# A nanobody against Haloarcula marismortui CitE1

The target is L-malyl-CoA/beta-methylmalyl-CoA lyase (citE1) from Haloarcula marismortui, and the binder is a 125-residue nanobody.

Target sequence: MTRLCRTFQTAPAAIPNDNSAKFLVSGLTSKGFQAPDWLVPDIEDGTAPSMKDEAVDNIIEHIPDHADDFAGDILPRVEWAYDDANARERGIEQVTRLAEAVGEELDGFVFPKVGRLDDVRDAAGVIADAERDAGLPEGTLEMAIILETAPGRSDLREICQYATDSRLSGLVFGPVDYTAELGGRTLDGERPRWDGLLEALSNETSAADIVAIGGPFDQLFHERAGVTYYNAEGYADQVAYEATIGIDGSWSLHPKQTEQANRIHMPTVEEMERDLHKIESFNEAKREGTGAVVVDGQMVDEATYKNFANTVKTVRAIDETHPAQTEAYYDDDLLARARDVELIFG

Starting nanobody: QVQLQESGGGLVQPGGSLRLSCAASGYTFDDWEMSWVRQAPGEGREWVSYISESGGSTYYADSVKGRFTIARDNVKNTLYLLMDSLKSDDTAVYYCARGFMVDYKGTYRYALDVWGQGTQVTVSS

This is the structural model for those sequences.
């Protein structure tokens, strides 16, 4: 794993509230397991049409106050659509303003509703122009896109191949807009699952060494006895499924979801114990001149060693960014072993 | 462990007043929105009132607006419901609840995840 992104937390950058920046500031100041790996100040679908200028103003006002203390990455979602020139024009203005005012504090931008590869290249060009205009070094600002259009899905492989030498670092699935564009619908209360798309996304992003992020969980609530309850179990099930098929991160709409997804994407104590034991045993045998070893009845060679090493690399990436999380999750001895073990192959 | 404990319920005559309290522990109280919910005999639960983390935003169900006031003391980790001009229809078990606001595509929904045990309010002549 080359980039940490267990969580992609969108937060409306403006809401109709006496503190319009409430969710933005909450995301920037969340602590412990509620702190996302990626915070996405949302100008696009999370902010009402009449409030989009205020959303940009809020980002400019509040990011400088918090960015130095925020451990994760900050990537605003701007307006965009492959088939809407007005949305593209507003997105260009948003990127330009944000790069100029707070480009040194941002890590990149998220572009929704992208089309084919040419549209993705156009979006990257908007960032490149904004970097030049703001006096930022080329490549300072990265790009993530939301895969939620039929043309975007059709070019998935080409888009991922483009990422290998570009600013594109992640693809995010948008199931609601995707379903709507295909003319999909809910029948008998069943929503499309799109498992095949998620598997393709995991495959093509892995081939390009970029991150895949699942879509938002749209069954947010239980309605019971006239009261709305948060559907914690449903979200946990979706995040677990995404992790099992190799999706790197999960979309979160709130710090409560971020906490669930961050924890689920942690290697378990049992996984860490098991994999560290195999690494440590192999390293000891290697010092004694053996090229392959049997540990607990399993042959350990370079290929299987790399699987165990991935667990340690994941924990180290989390530990570097969020040491409070790893220190709360693992006991002191286990964490020290993960920090210190030599990774001979990796 | 998150705990919410209500108190202050009782028997009151129509037109009377009561003040409910809810003591919160086991979490950072001022990081979370709070609500009061009530359940009348033989009925489902009904949302009554909401207050933001700071106390700066409050909302009320139409059935109680103008008569009830929600408040919080973030130093004492306590939520309050001041009930005036009580009616027989206000008879219910009142629950303190922790929740949070969720936005999805510009639609704001409030959801609850932790509840207290409740306190009985009875309005009867």
């Amino acid at each position: 794993m080359t980039r940490l992104c267990r969580t992609f937390q969108t937060a409306p950058a403006a809401i109709p509230n006496d503190n319009s920046a409430k969710f933005l500031v909450s995301g920037l100041t969340s602590k412990g397991f509620q702190a996302p790996d990626w915070l996405v100040p949302d100008i696009e679908d999370g902010t009402a049409p009449s409030m989009k200028d205020e959303a940009v103003d809020n980002i400019i006002e509040h990011i400088p106050d918090h960015a130095d203390d925020f451990a994760g990455d900050i990537l605003p979602r701007v307006e965009w659509a492959y088939d809407d020139a007005n949305a593209r024009e507003r997105g260009i203005e948003q990127v330009t303003r944000l790069a100029e005012a707070v480009g040194e504090e941002l890590d990149g931008f998220v572009f929704p509703k992208v089309g084919r590869l040419d549209d993705v290249r156009d979006a990257a060009g908007v960032i490149a122009d904004a970097e030049r205009d703001a006096g930022l070094p080329e490549g300072t600002l990265e790009m993530a896109i939301i895969l939620e259009t039929a043309p975007g899905r059709s070019d998935l492989r080409e888009i991922c191949q483009y990422a290998t030498d570009s600013r594109l670092s992640g693809l995010v699935f948008g199931p609601v807009d995707y379903t709507a564009e295909l003319g999909g619908r809910t029948l008998d209360g069943e929503r499309p699952r799109w498992d095949g798309l998620l598997e393709a996304l995991s495959n093509e992003t892995s081939a390009a060494d970029i991150v895949a992020i699942g879509g938002p969980f749209d069954q947010l609530f239980h309605e019971r006895a006239g009261v709305t309850y948060y559907n914690a179990e449903g979200y946990a099930d979706q995040v677990a499924y995404e992790a099992t098929i190799g999706i790197d991160g999960s979309w979160s709409l709130h710090p409560k979801q971020t906490e669930q997804a961050n924890r689920i994407h942690m290697p378990t104590v049992e996984e860490m114990e098991r994999d560290l034991h195999k690494i440590e045993s192999f390293n000891e045998a290697k010092r004694e001149g053996t090229g392959a070893v049997v540990v607990d009845g399993q042959m350990v060679d370079e290929a299987t060693y790399k699987n165990f090493a991935n667990t340690v690399k994941t924990v180290r990436a989390i530990d570097e960014t969020h040491p409070a999380q790893t220190e709360a999750y693992y006991d002191d001895d286990l964490l020290a072993r993960a920090r210190d073990v030599e990774l001979i192959f990796g | 462990q998150v705990q919410l404990q209500e108190s202050g319920g009782g028997l009151v005559q129509p037109g009377g007043s009561l003040r409910l309290s809810c003591a919160a522990s086991g979490y950072t109280f001022d990081d979370w929105e709070m609500s009061w919910v009530r359940q009348a005999p033989g009925e489902g639960r009904e949302w009554v009132s909401y207050i933001s983390e700071s106390g700066g935003s409050t909302y009320y169900a139409d059935s109680v607006k103008g008569r009830f006031t929600i408040a919080r003391d973030n130093v004492k980790n306590t939520l309050y419901l001041l009930m005036d001009s009580l009616k027989s229809d206000d008879t219910a078990v009142y629950y303190c609840a922790r929740g949070f606001m969720v936005d999805y595509k510009g639609t704001y929904r409030y959801a609850l995840d932790v509840w207290g045990q409740g306190t009985q309010v009875t309005v009867s002549s």

The site on the target includes a stretch from P12 to S30, a loop and strand region from P216 to Y230, and L253 to K256. Numbering is sequential along each chain and follows no antibody scheme. All structures and outcomes here are computed predictions, not measurements.

Each mutant is built on and compared with the baseline, the best design so far. The first baseline is the starting nanobody, which has no reliable predicted placement on the target.

## CDR3 positions 100, 111 and 112

The first mutant combines F100H and A111S, at positions with no assignable contacts. With these on the binder, predicted binding is down against the baseline. The placement stays uncertain, so contacts cannot explain the drop.

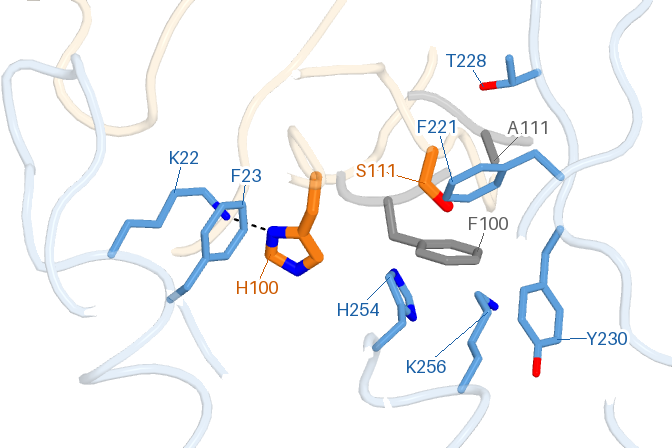
Binder mutations F100H and A111S near target F221, Y230 and H254, with old side chains gray, new ones orange and target residues blue. These views use one predicted model apiece and draw its polar contacts as dashes; the text counts only contacts that most of the models share.

F100Y and A111T change the same two positions. With them in place, the target is predicted to be engaged worse than by the baseline. Again no dependable pose emerges, and the starting design stays.

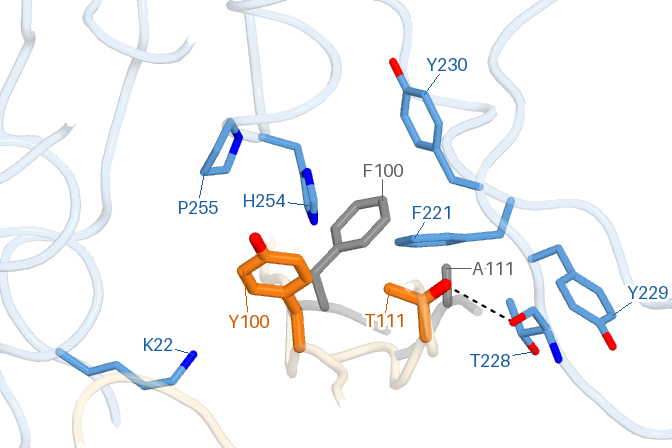
F100Y and A111T near target F221, T228 and Y230.

A111G removes a methyl group, while L112M swaps a branched side chain for a flexible, unbranched one. This mutant's predicted affinity is far higher, and it becomes the baseline. A clear pose appears, with the binder's M112 backbone hydrogen-bonded to the backbone of target T228 and Y230, and G111 just grazing F221 and T228. Less bulk at 111, a more adaptable side chain at 112, or both may let CDR3 lie along the target strand.

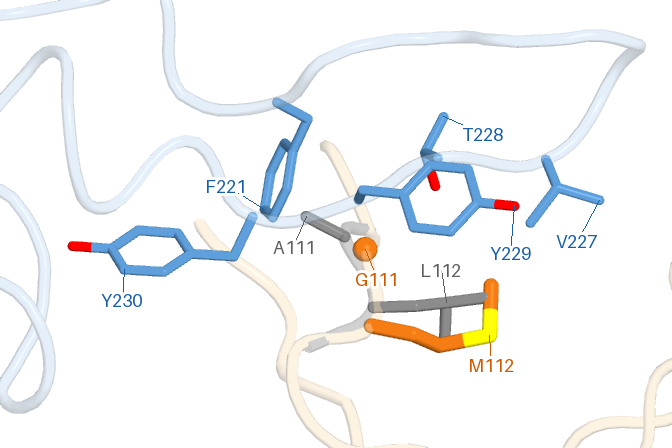
A111G and L112M beside target F221 and V227 to Y230.

## CDR3 along target P216 to Y230

F100W enlarges a ring that rests against target F221, Y230, H254 and K256, and M112L restores leucine at the strand-pairing position. Modelled binding falls far below the baseline, and the pose becomes uncertain. Tryptophan may overfill the space, but leucine could equally be responsible.

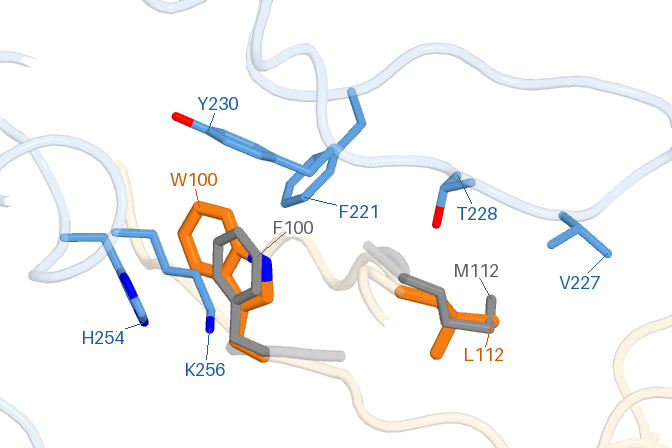
F100W and M112L among target F221, T228, Y230 and H254.

Y104A, also paired with M112L, removes a ring that lies against target P216, D218 and L253. With both in place, the target is expected to be engaged far worse than by the baseline. No reliable placement remains, and any cost of losing the ring cannot be separated from that of leucine.

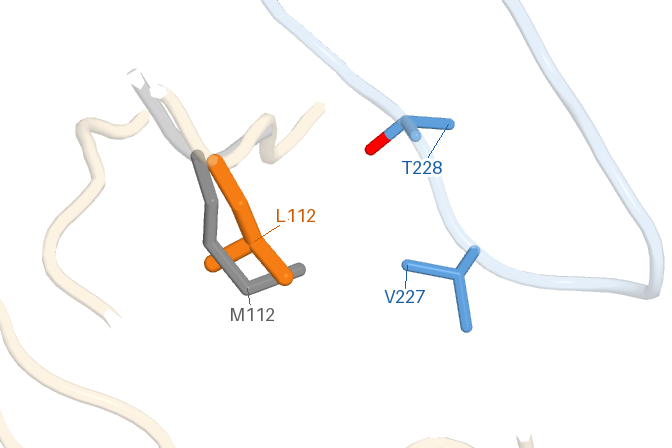
M112L beside target V227 and T228.

G111F puts a large ring where glycine only brushes target F221 and T228, again alongside M112L. Predicted affinity is far lower than the baseline's, and the pose is unresolved. Phenylalanine may crowd the strand, but M112L is common to all three of these losses and is the simplest suspect, though backbone contacts do not explain a preference for methionine. The baseline keeps G111 and M112.

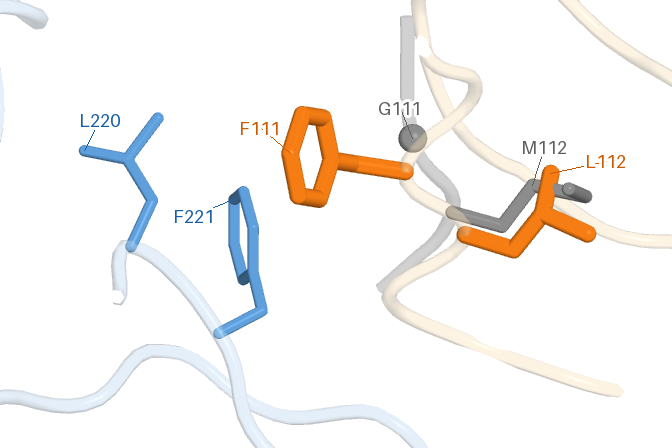
G111F and M112L near target L220 and F221, with the old binder laid onto the new pose.

## CDR3 near target F23 and D45

M101T shortens a binder side chain that leans on target F23. Predicted binding is up by a large margin, and T101 joins the baseline. Threonine only skims F23 and H254, while binder W32 gains contact with target H254 and binder Y108 leaves F23. This mutation acts alone, so the gain is its own. The smaller residue plausibly relieves crowding and lets its neighbours settle.

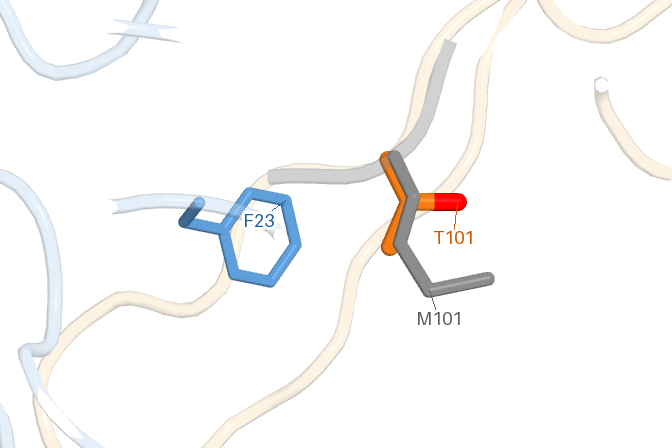
M101T beside target F23.

K105N removes a positive charge from a binder residue touching target D45. With it in place, the target is modelled as engaged about as well as by the baseline, and K105 stays. Asparagine still meets D45, while binder W32 loses contact with target K256. The lysine's charge appears to add little here.

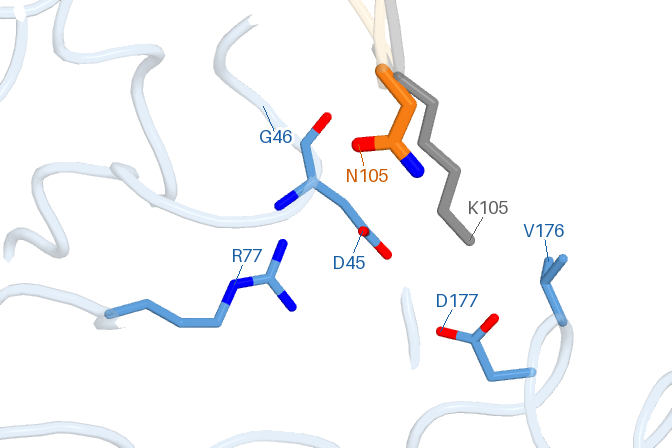
K105N near target D45, V176 and D177.

## CDR1 and the middle of CDR3

D31H changes a CDR1 residue with no consistent target contact. Predicted affinity is similar to the baseline's, and the mutation is not kept. H31 reaches target T29 and binder K105 picks up target V176, but these added contacts seem to be worth little.

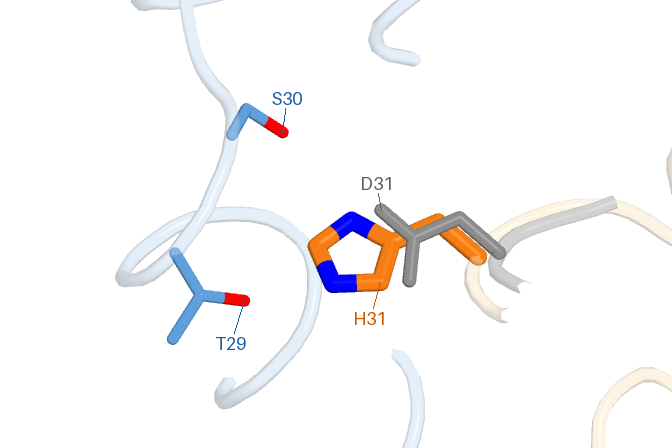
D31H beside target T29 and S30.

D31T alters the same uninvolved aspartate, while Y104W enlarges a ring that now sits on target D218 and L253. Computed binding is roughly flat, so the baseline stands. T31 finds no stable partner, and W104 keeps both contacts and adds P216. Position 104 appears to have room for either ring.

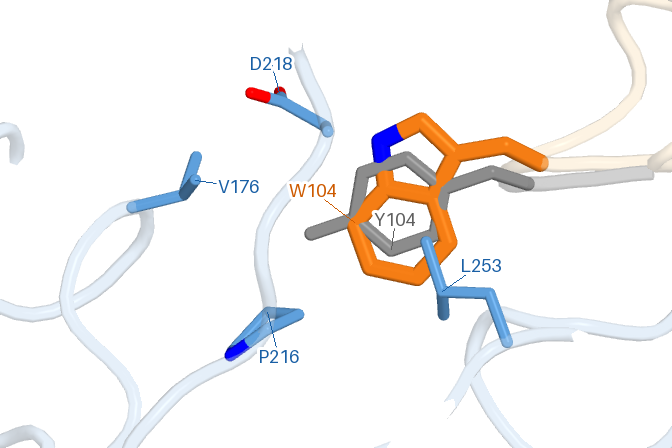
Y104W against target P216, D218 and L253.

D31R reverses the charge at that CDR1 position, and D103Y replaces an aspartate lying against target P12 and F23. With the pair in place, the target is predicted to be engaged better, and both enter the baseline. R31 hydrogen-bonds to target S26, T29 and S30, including the S26 backbone. Y103 covers P12, I15, P16 and F23, and binder Y108 gains a hydrogen bond to the P16 backbone. Arginine's reach probably suits the hydroxyl cluster, and a ring should suit the nonpolar patch better than a carboxylate, but neither effect is isolated.

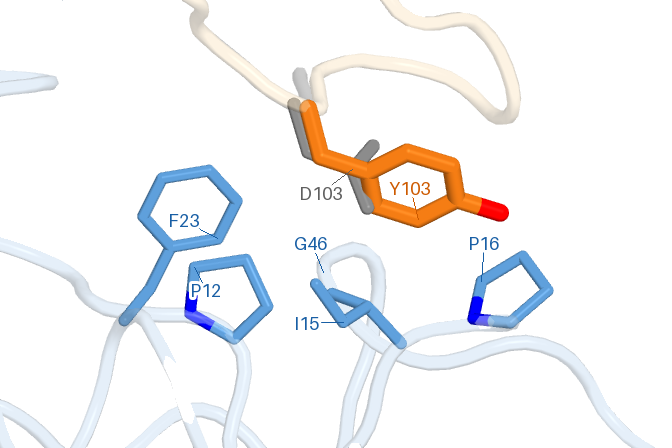
D103Y against target P12, I15, P16 and F23.

R31T shortens the residue bonded to target S26, T29 and S30, while Y108W replaces a tyrosine that touches I15 and P16 and bonds to the P16 backbone. Predicted affinity is lower than the baseline's. T31 makes no lasting contact, and W108 meets I15, P16 and F23 without the hydrogen bond. Binder Y103 also loses P12, and binder R109 its bond to the D218 backbone. Lost polar contacts probably outweigh the larger ring.

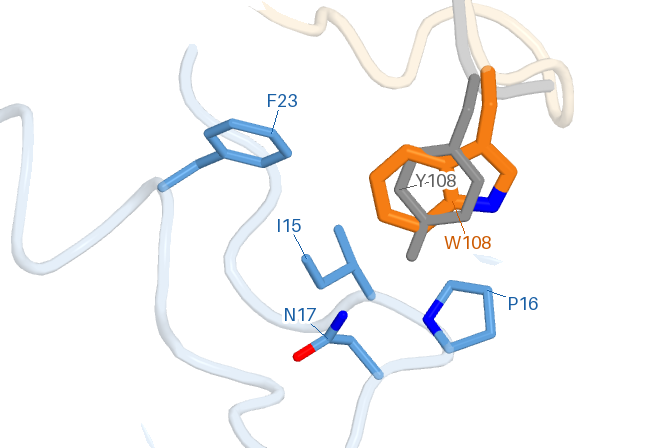
Y108W near target I15, P16 and F23.

Y103L removes the ring spanning target P12, I15, P16 and F23, and M112Y changes the residue paired with T228 and Y230. Modelled binding is down against the baseline. L103 retains only P12, whereas Y112 preserves the backbone pairing and adds V227. Binder R31 loses its bonds to S26 and S30. Gains elsewhere, including a salt bridge from binder K105 to target D177, apparently cannot offset this and the uncovered patch.

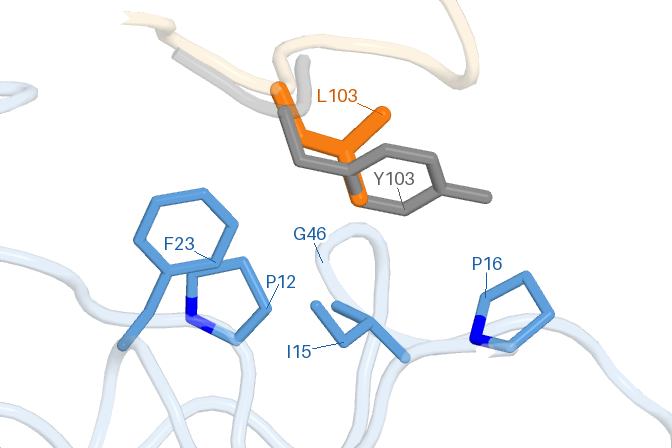
Y103L near target P12, I15, P16 and F23.

W32H shrinks a ring resting on target H254 and K256, and Y103I puts a branched aliphatic residue on the nonpolar patch. With these in place, the target is expected to be engaged far worse than by the baseline. H32 hardly reaches K256, I103 misses P16, and R31 again lets go of S26 and S30. Binder framework residue R45 gains contacts with target A225, V227 and Y229, which suggests a shifted pose. Either lost ring may contribute to the drop.

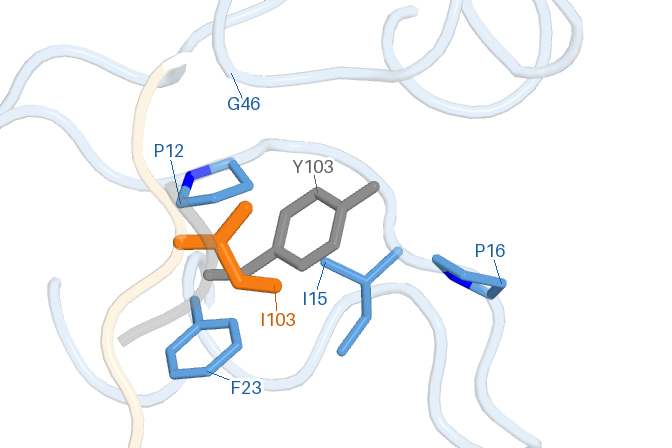
Y103I near target P12, I15, P16 and F23.

## The whole interface

The best design of the series carries D31R, M101T, D103Y, A111G and L112M. Its predicted binding is far better than the start's, and its interface is confidently modelled.

Final nanobody: QVQLQESGGGLVQPGGSLRLSCAASGYTFDRWEMSWVRQAPGEGREWVSYISESGGSTYYADSVKGRFTIARDNVKNTLYLLMDSLKSDDTAVYYCARGFTVYYKGTYRYGMDVWGQGTQVTVSS

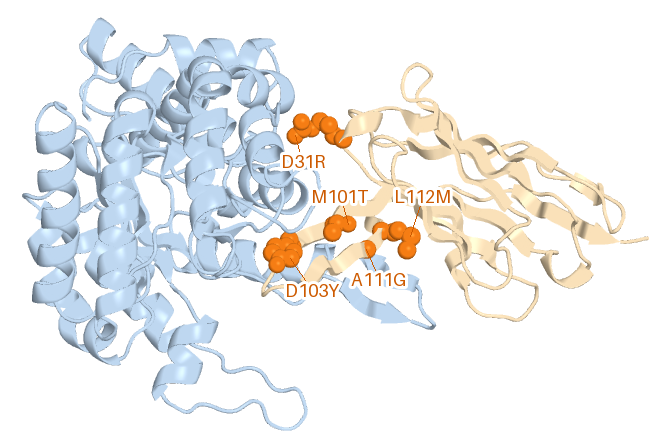
The final complex, with the target pale blue, the binder pale orange and side chains that differ from the start as orange spheres.

The predictions favor a CDR3 that pairs its backbone with target T228 and Y230, with glycine at binder position 111 and methionine at 112. They prefer compact threonine to methionine at 101, the only gain traced to a single mutation. They also favor aromatic binder residues: F100 and W32 around target H254 and K256, Y103 across the P12 to F23 patch, Y108 at P16, and tyrosine or tryptophan at 104.

Polar contacts complete the interface. Binder R31 reaches target S26, T29 and S30, while binder E53 and D113, neither varied here, form salt bridges with target K22 and K256 respectively. Position 105 accepts lysine or asparagine.

The predictions disfavor leucine at 112, bulk at 111, aliphatic residues at 103, a smaller ring at 32, and giving up the hydrogen bonds of R31 and Y108. Each of these cautions rests on paired mutations, so the individual costs remain uncertain.